# Mutating a minibinder against an NADPH-dependent FMN reductase-like protein

The target was an NADPH-dependent FMN reductase-like domain-containing protein from Eubacteriales.

Target sequence: MKLVFLIGSQREGSLNKLLAKEIEKEFDDYDIVEYYPNDFKMFNGDLEKPEESWIKEIRENIREAEGVIIASPEYNYSVPGTVKNMIDWLSRPNEEGKYLIGGKNFALVGVTMGLDGTRLAQKELIAILHQLRANIDASNFIAVPFADVEGKFIQENKERIKNFADKFKKFIAK

Starting minibinder sequence: GISEEIKEEIRELAEQARDAYFEYRESGDEAERERGIRIFEEIDKILNKNYNEEFFIFLADELFELRQQR

Modelled complex:
Amino acid sequence: MKLVFLIGSQREGSLNKLLAKEIEKEFDDYDIVEYYPNDFKMFNGDLEKPEESWIKEIRENIREAEGVIIASPEYNYSVPGTVKNMIDWLSRPNEEGKYLIGGKNFALVGVTMGLDGTRLAQKELIAILHQLRANIDASNFIAVPFADVEGKFIQENKERIKNFADKFKKFIAK
Amino acid sequence: GISEEIKEEIRELAEQARDAYFEYRESGDEAERERGIRIFEEIDKILNKNYNEEFFIFLADELFELRQQR
């Protein structure tokens, strides 16, 4: 069984990358595939046909996956442009006219040093995913406020991470 | 729906979390970060049995509005 993580920050010191990596440990019975902003070209309709190998591979891995977890930072009270770009690509049909996101299981996680815990980015992503007909349980999420830069927030949220993963496994098994 | 009584309780906790956040940002006092964490744990307890998309949106919007009041 396969699970895809869309990790919305490229840099090594990212708190959301650290959070994603810790969540992955709860899915040791899954094949984990990670994608980052730099794995996507900037969306341009001229690039849709012929379908390039990089997006074909990403679409195939997501098609095979039991679910997709988006670990997104929050920029300007909103979803980052780089994360939106991932969704813009994935929302497009492939060269055979097949849509990818409809019916696919999604979950949202995020962390900030501030008050929001990425809740405003997640609110926008929920609306986008509903429009794209994704399967999402908006009650099962991670939104960590007050995170430290040293990673103490991981241990502080150990039970939440485990509960999130357990609920997502049940959600995708339905 | 969310009862007005629950909304008011959440608003009061959200205000305290915002205050802890601003104090932490200004002072670096770890006790304020820990206070903010405990406040969010209390919010989670209140919402736990009935958390849904409506509650998610309500809390997200409330935190946004409170952040603008600085």
């Amino acid at each position: 069984m396969k699970l895809v993580f869309l990790i919305g920050s490229q840099r090594e010191g990212s708190l959301n990358k650290l959070l994603a990596k810790e969540i992955e440990k709860e899915f040791d019975d899954y094949d984990i595939v990670e994608y980052y902003p730099n794995d996507f070209k900037m969306f341009n309709g001229d690039l849709e046909k012929p379908e390039e190998s990089w997006i074909k591979e990403i679409r195939e891995n997501i098609r095979e996956a039991e679910g997709v977890i988006i670990a997104s930072p929050e920029y300007n009270y909103s979803v980052p442009g780089t994360v939106k770009n991932m969704i813009d690509w994935l929302s497009r049909p492939n060269e055979e006219g097949k849509y990818l996101i409809g019916g696919k299981n999604f979950a949202l996680v995020g962390v900030t040093m501030g008050l929001d815990g990425t809740r405003l980015a997640q609110k926008e992503l929920i609306a986008i995913l509903h429009q794209l007909r994704a399967n999402i349980d908006a009650s099962n999420f991670i939104a960590v406020p007050f995170a430290d830069v040293e990673g103490k927030f991981i241990q502080e949220n150990k039970e939440r991470i485990k509960n999130f993963a357990d609920k997502f496994k049940k959600f995708i098994a339905k | 729906g969310i009862s007005e009584e629950i909304k008011e309780e959440i608003r009061e906790l959200a205000e305290q979390a915002r205050d802890a956040y601003f104090e932490y940002r200004e002072s670096g006092d770890e006790a304020e970060r820990e206070r903010g964490i405990r406040i969010f744990e209390e919010i989670d307890k209140i919402l736990n049995k009935n958390y849904n998309e409506e509650f998610f949106i309500f809390l997200a919007d409330e935190l946004f509005e409170l952040r603008q009041q600085r």

All structures and binding outcomes described here were predicted by computation, and none came from an experiment.

## Trial 1: E30R/D44Y/Y51L/R67H

In the starting design, which served as the first parent sequence, Glu30 and Asp44 of helix 2 formed salt bridges with target Lys152 and Arg160, respectively. The binder's loop residue Tyr51 rested on target Phe141, and its Arg67, in helix 3, touched Tyr77 and paired with Asp116.

In this binder, E30R/D44Y/Y51L/R67H was predicted to reduce binding sharply. Tyr44 lay against target Arg160 and hydrogen-bonded to Arg119 and the Ala143 backbone, Leu51 met Ser139, and His67 hydrogen-bonded to Tyr77. However, the mutated positions lost their salt bridges, and Arg30 placed a positive charge beside target Lys152. Poorer charge matching may have contributed, although no single mutation could be blamed.

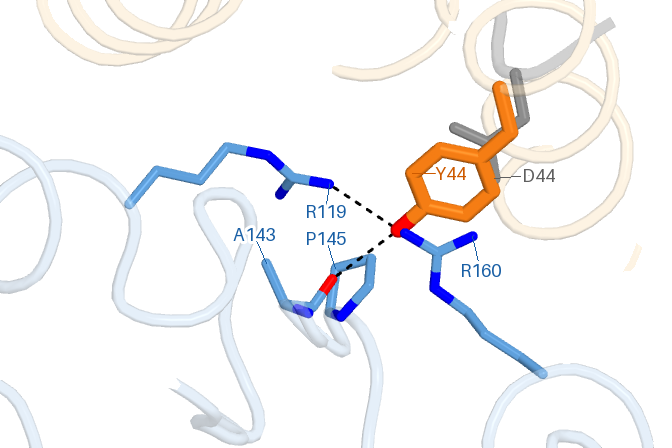
D44Y is shown with target Arg119, Ala143, Pro145 and Arg160, with the old side chain in gray, the new one in orange and target residues in blue. Only one of the repeated predictions is pictured each time, with dashes for its possible hydrogen bonds; only those that persist from model to model count as bonds in the text.

## Trial 2: N52M

Binder Asn52, in the loop before helix 3, had no stable contact with the target.

As long as N52M was included, the binder was predicted to fall far short of the parent sequence. Met52 made no stable contact either, so the interface offered little explanation. A long, nonpolar side chain may have suited the shape of the loop poorly.

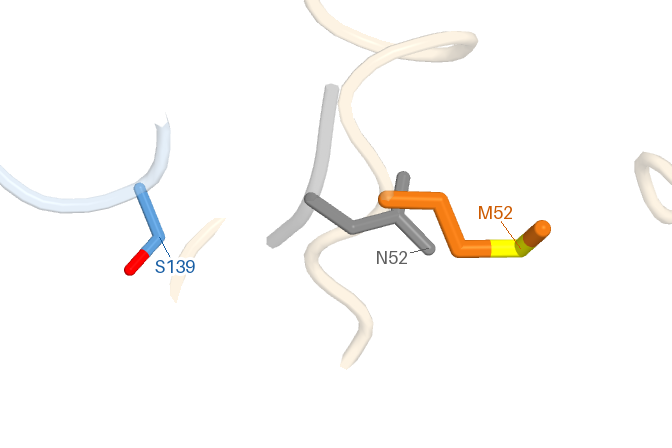
N52M is shown with target Ser139.

## Trial 3: N52T/F56M/L59A/Q68D

In binder helix 3, Phe56 nestled among target Arg119, Gln122, Lys123, Ile126 and Phe141. Leu59 leaned on Arg119, Gln68 grazed Tyr77, and the loop residue Asn52 had no regular partner.

One would expect the N52T/F56M/L59A/Q68D variant to bind much more weakly than the parent sequence. It could not be placed reliably on the target, so its contacts were unknown. Losing an aromatic ring and shortening a nearby leucine plausibly removed useful packing, but the effects were not separated.

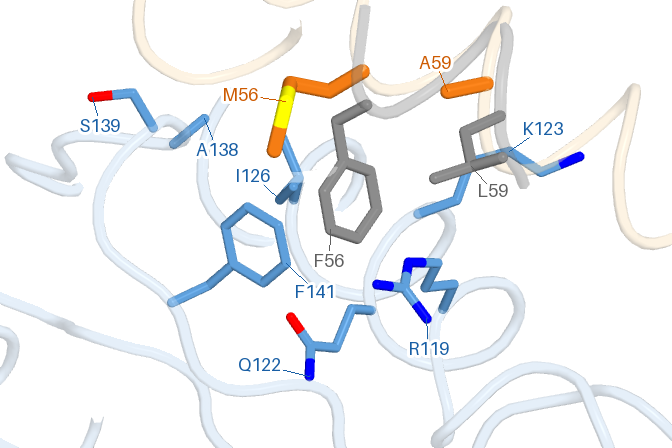
F56M and L59A are shown with target Arg119, Gln122, Lys123, Ile126 and Phe141.

## Trial 4: R67E

This mutation reversed the charge of binder Arg67, which lay against target Tyr77 and formed a salt bridge with Asp116.

In this binder, R67E was predicted to boost binding, and the variant became the parent sequence. Glu67 only brushed target Tyr77 and Leu115, so its contacts did not explain the gain. The salt bridge was evidently dispensable in the model, a reminder that an attractive-looking ion pair need not be the best use of a position.

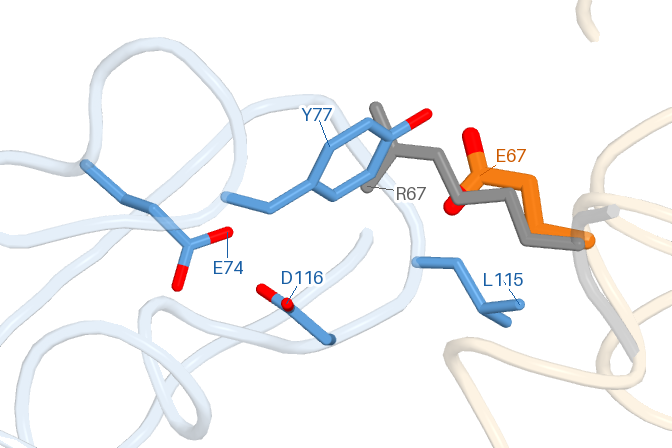
R67E is shown with target Glu74, Tyr77, Leu115 and Asp116.

## Trial 5: E42Q/Y51G

Binder Glu42, in helix 2, had no lasting target contact. In the loop, Tyr51 hydrogen-bonded to the backbone of target Ala138 and covered Ala138, Ser139 and Phe141.

With E42Q/Y51G included, the binder was predicted to track the parent sequence closely, and the parent was kept. Gln42 remained out of contact, while Gly51 scarcely reached target Ser139. The tyrosine's interactions therefore seemed to add little, unless E42Q compensated for their loss.

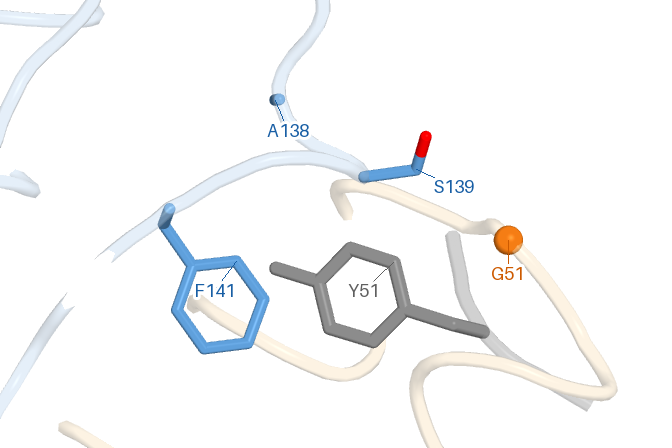
Y51G is shown with target Ala138, Ser139 and Phe141.

## Trial 6: A17F

Ala17, in binder helix 1, made only glancing contact with target Leu115 and Phe146.

Compared with the parent sequence, the A17F variant would be expected to bind far more weakly. No dependable bound arrangement emerged. Although phenylalanine matched these nonpolar neighbors chemically, there was probably too little room for its ring, either at the interface or between the binder's helices.

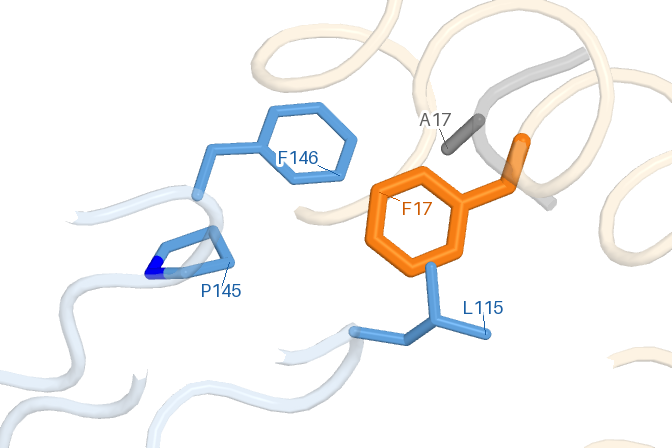
A17F is shown with target Leu115, Pro145 and Phe146.

## Trial 7: A60V/L63H

Both positions lay on the target-facing side of binder helix 3. Ala60 sat against target Arg119, and Leu63 against Leu115 and Asp116.

In this binder, A60V/L63H was predicted to reduce binding greatly, and the geometry of the complex became uncertain. Branched valine might have crowded a close approach, or polar histidine might have been a poor partner for target Leu115. Either could have accounted for the result.

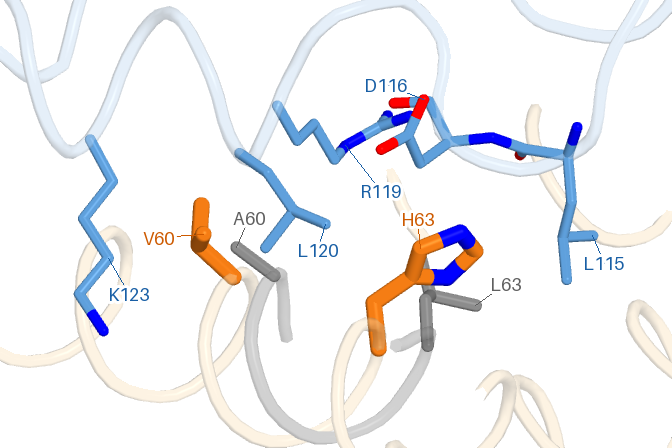
A60V and L63H are shown with target Leu115, Asp116, Arg119, Leu120 and Lys123.

## Trial 8: R18Q/F56R

Arg18 of binder helix 1 touched target Leu115, while Phe56 occupied the patch formed by Arg119, Gln122, Lys123, Ile126 and Phe141.

As long as R18Q/F56R was present, the binder was predicted to underperform the parent sequence by a wide margin. Gln18 still touched target Leu115. Arg56 kept Ile126 and Phe141 and hydrogen-bonded to Gln122 and the Ala138 backbone, but it no longer lay against Arg119 or Lys123. The nonpolar stems of those positively charged side chains likely suited a neutral ring better than another cation, though R18Q may also have mattered.

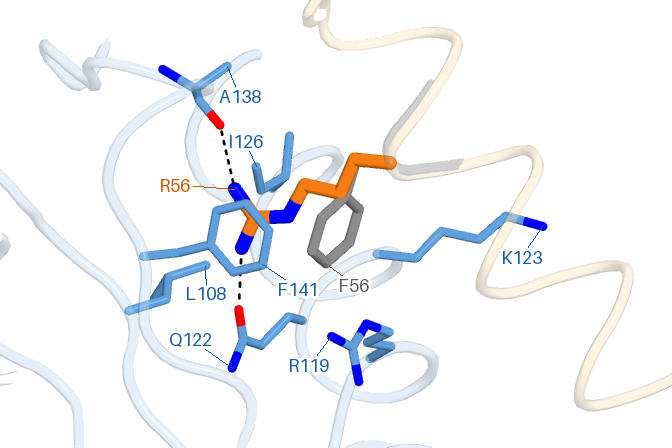
F56R is shown with target Arg119, Gln122, Lys123, Ile126, Ala138 and Phe141.

## Trial 9: A17E/F56Y/E67M/Q68L

Binder Ala17 lightly touched target Leu115 and Phe146, and Phe56 filled the patch around Ile126. Near the end of helix 3, Glu67 skimmed target Tyr77 and Leu115, and Gln68 skimmed Tyr77.

One would expect the A17E/F56Y/E67M/Q68L variant to bind much less tightly than the parent sequence. Met67 settled against target Tyr77 and Leu115, whereas Leu68 had no steady partner. Tyr56 retained Arg119, Lys123 and Phe141 but lost Gln122 and Ile126. Glu17 pressed against target Phe146, which binder Phe40 no longer contacted. A charge beside that ring and a poorer fit at position 56 were both possible causes.

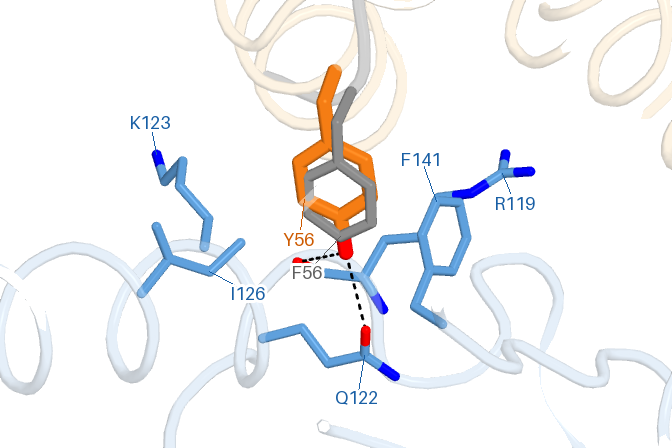
F56Y is shown with target Arg119, Gln122, Lys123, Ile126 and Phe141.

## Trial 10: Y51M/F56S/F64M/Q68L

This set replaced the aromatic binder residues Tyr51, beside target Ala138, Ser139 and Phe141; Phe56, in the Ile126 patch; and Phe64, against Tyr77 and Leu120. It also changed Gln68, at the fringe of target Tyr77.

In this binder, Y51M/F56S/F64M/Q68L was predicted to weaken binding severely. Met64 kept the phenylalanine's partners and Leu68 reached target Tyr77, but Met51 lost steady contact. Ser56 offered only a hydrogen bond to Arg119, and binder Glu53 lost its hydrogen bond to target His130. Since removing Tyr51 had been tolerated in trial 5, the vacated Phe56 site was a likelier cause, though not an isolated one.

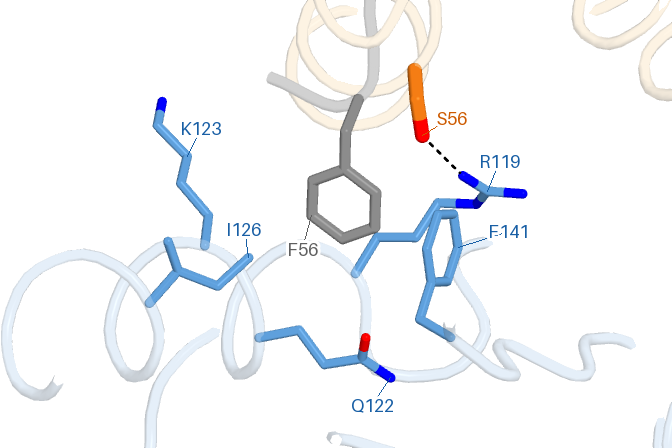
F56S is shown with target Arg119, Gln122, Lys123, Ile126 and Phe141.

## Trial 11: N48D

Asn48, late in binder helix 2, had no persistent contact with the target.

With N48D included, the binder was predicted to perform about as well as the parent sequence, which was retained. Asp48 found no partner either. The new charge, on a side chain of nearly the same size, apparently had little to act on.

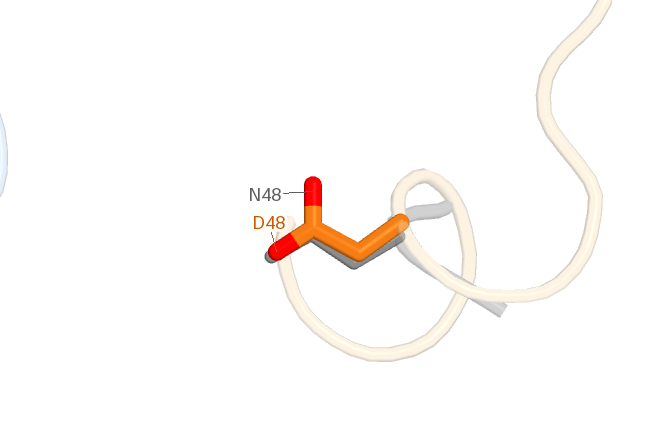
N48D is shown with no target residue close enough to be drawn.

## Trial 12: A20V/Y21V/F56K/E67W

In binder helix 1, Ala20 grazed target Phe146, and Tyr21 lay across Gly114, Leu115 and Phe146. In helix 3, Phe56 sat in the Ile126 patch, and Glu67 brushed target Tyr77 and Leu115.

The A20V/Y21V/F56K/E67W variant would be expected to bind far more weakly than the parent sequence. Its position on the target could not be predicted with confidence. Removing rings from separate parts of the interface, while introducing lysine near target Arg119 and Lys123, may have been too disruptive, but the individual contributions remained unknown.

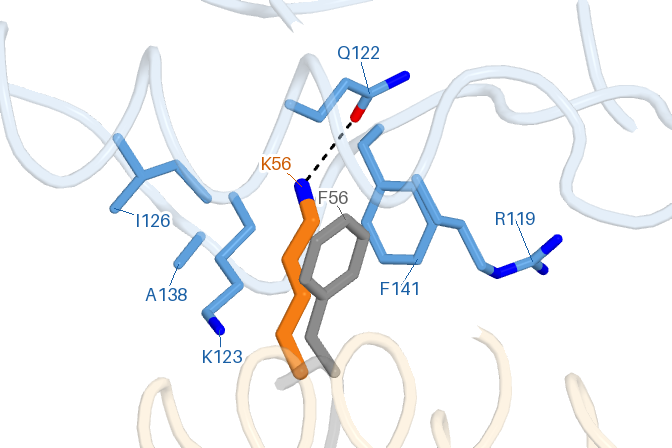
F56K is shown with target Arg119, Gln122, Lys123, Ile126 and Phe141.

## Trial 13: I37V/F40M/N52S/F64Y

In binder helix 2, Ile37 just reached target Phe146 and Glu156, while Phe40 contacted Leu115, Arg119, Pro145 and Phe146. Asn52 had no stable partner, and Phe64 rested on target Tyr77 and Leu120.

In this binder, I37V/F40M/N52S/F64Y was predicted to improve binding, and the variant became the parent sequence. Val37 and Tyr64 kept their predecessors' contacts, Ser52 stayed free, and Met40 retained only target Pro145 and Phe146. Elsewhere, binder Asp44 gained a salt bridge with target Arg119, Ala60 reached Leu120 and Arg33 reached Asp148, while Tyr51 left Phe141. Slimmer side chains on helix 2 may have let the binder settle better. However, the gained contacts had also appeared in unfavorable variants, and the credit belonged to the set as a whole.

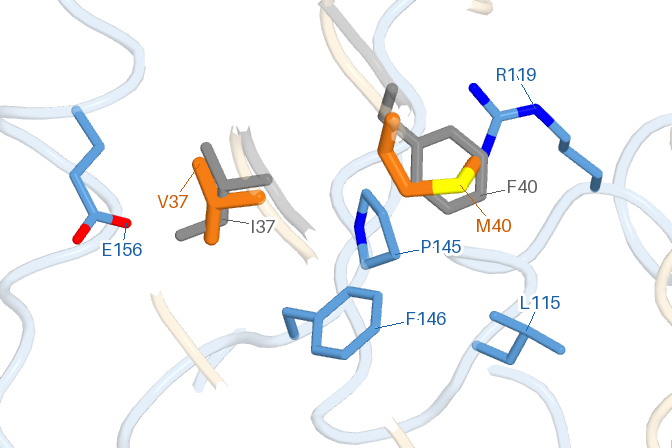
F40M and I37V are shown with target Leu115, Arg119, Pro145, Phe146 and Glu156.

## Trial 14: L63F

Binder Leu63, in helix 3, lay against target Leu115 and Asp116.

As long as L63F was included, the binder was predicted to underperform the parent sequence. Phe63 kept those partners and extended to target Arg119, while binder Glu67 gained packing and a backbone hydrogen bond with Leu115. The added contacts did not account for the decline. As perhaps with histidine in trial 7, a flat ring may have fitted this space less well than leucine.

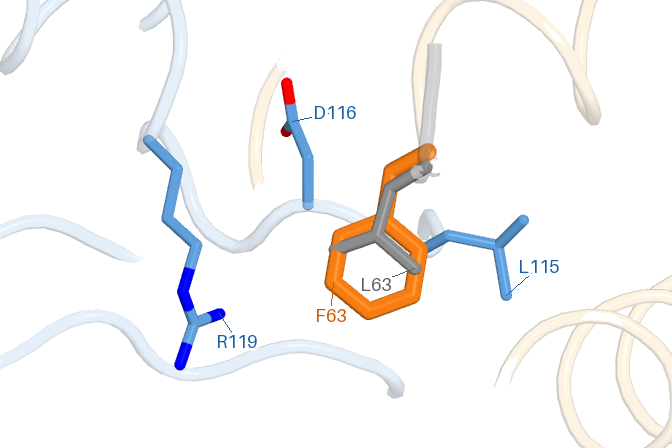
L63F is shown with target Leu115, Asp116 and Arg119.

## Trial 15: N48D/E62L

Neither Asn48 in binder helix 2 nor Glu62 in helix 3 made steady contact with the target.

One would expect the N48D/E62L variant to bind more tightly than the parent sequence, which it replaced. Asp48 now formed a salt bridge with target Arg160, while Leu62 remained out of contact. N48D alone had been neutral in trial 11, before the trial 13 mutations. The new ion pair was a plausible benefit, but it may have depended on that changed background or on E62L, which could also have helped independently.

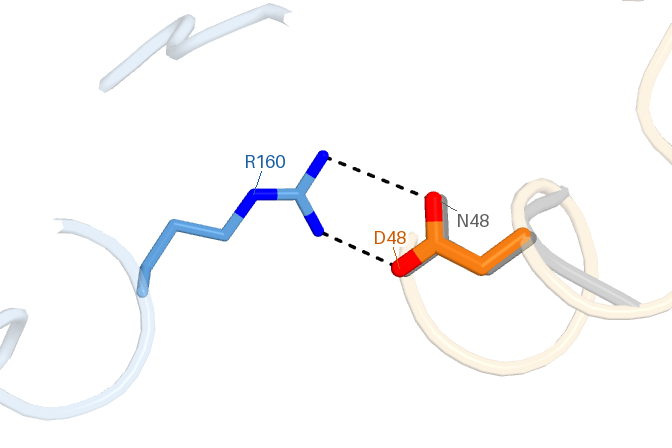
N48D is shown with target Arg160.

## Trial 16: R33S

Arg33, in binder helix 2, hydrogen-bonded to the backbone of target Phe146, lay against Phe146 and Asp148, and formed a salt bridge with Glu156. It also sat near the like charge of Lys152.

In this binder, R33S was predicted to reduce binding. Ser33 made only faint contact with target Phe146, although binder Val37 now rested on that residue. Arginine's reach and polar interactions apparently outweighed any repulsion from Lys152.

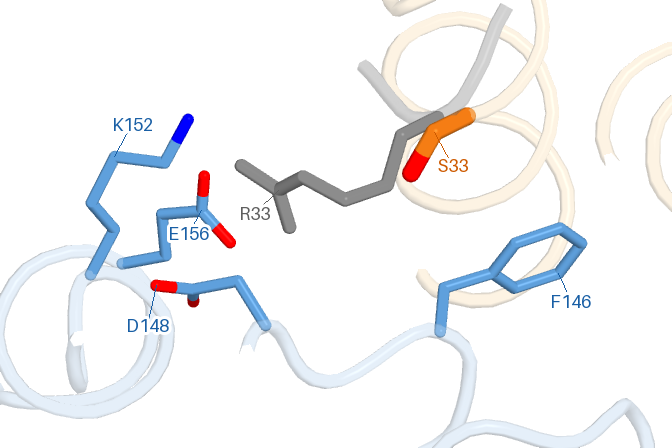
R33S is shown with target Phe146, Asp148, Lys152 and Glu156.

## Trial 17: I10L/L59N

Ile10, in binder helix 1, had no regular target contact, and Leu59, in helix 3, leaned on target Arg119.

With I10L/L59N included, the binder was predicted to match the parent sequence closely, and the parent was kept. Leu10 remained out of contact, Asn59 only grazed target Arg119, and binder Phe56 lost its contact with Lys123. Position 59 thus appeared to tolerate a polar residue, at least alongside I10L.

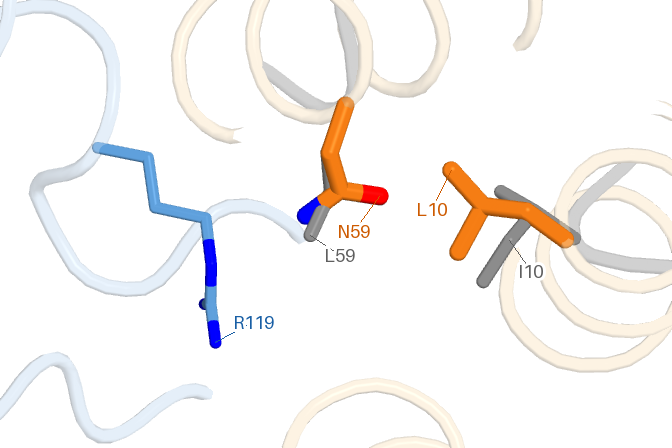
L59N and I10L are shown with target Arg119.

## The resulting design

The best design came from trial 15 and carried I37V/F40M/N48D/N52S/E62L/F64Y/R67E. It was predicted to bind far better than the starting design, with a confidently modelled interface.

Final sequence: GISEEIKEEIRELAEQARDAYFEYRESGDEAERERGVRIMEEIDKILDKNYSEEFFIFLADLLYELEQQR

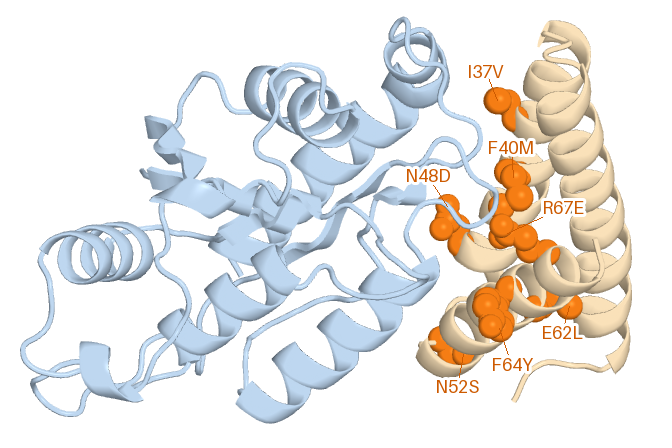
The final complex is shown with the target in pale blue, the binder in pale orange and the side chains that differ from the start as orange spheres.

## What this target wants from a binder

The predictions favored a closely fitted, largely nonpolar contact surface. Binder Phe56 occupied the patch around target Ile126 and Phe141, and every variant replacing it fared much worse, although all carried other mutations. Tyr21, Met40 and Leu63 covered the target's Leu115, Pro145 and Phe146 region, with leucine preferred to phenylalanine at 63. Tyr64 supplied a ring against target Tyr77 and Leu120. Small residues appeared to suit binder positions 17 and, less certainly, 60.

Around this surface, the favored design matched the target's charges. Binder Glu30, Asp44, Asp48 and Asp61 paired with target Lys152, Arg119, Arg160 and Lys123, respectively, though these pairs were not individually shown to help. Single mutations supported arginine at 33, reaching target Glu156 and the Phe146 backbone, and glutamate over arginine at 67, where it finally hydrogen-bonded to target Tyr77. Positions 51 and 59 seemed more permissive.

The predictions argued against bulk at binder position 17, rings at 63, shortening Arg33 and replacing Phe56. They also disfavored methionine at loop position 52, where the final design carried serine, even though neither residue made steady contact with the target.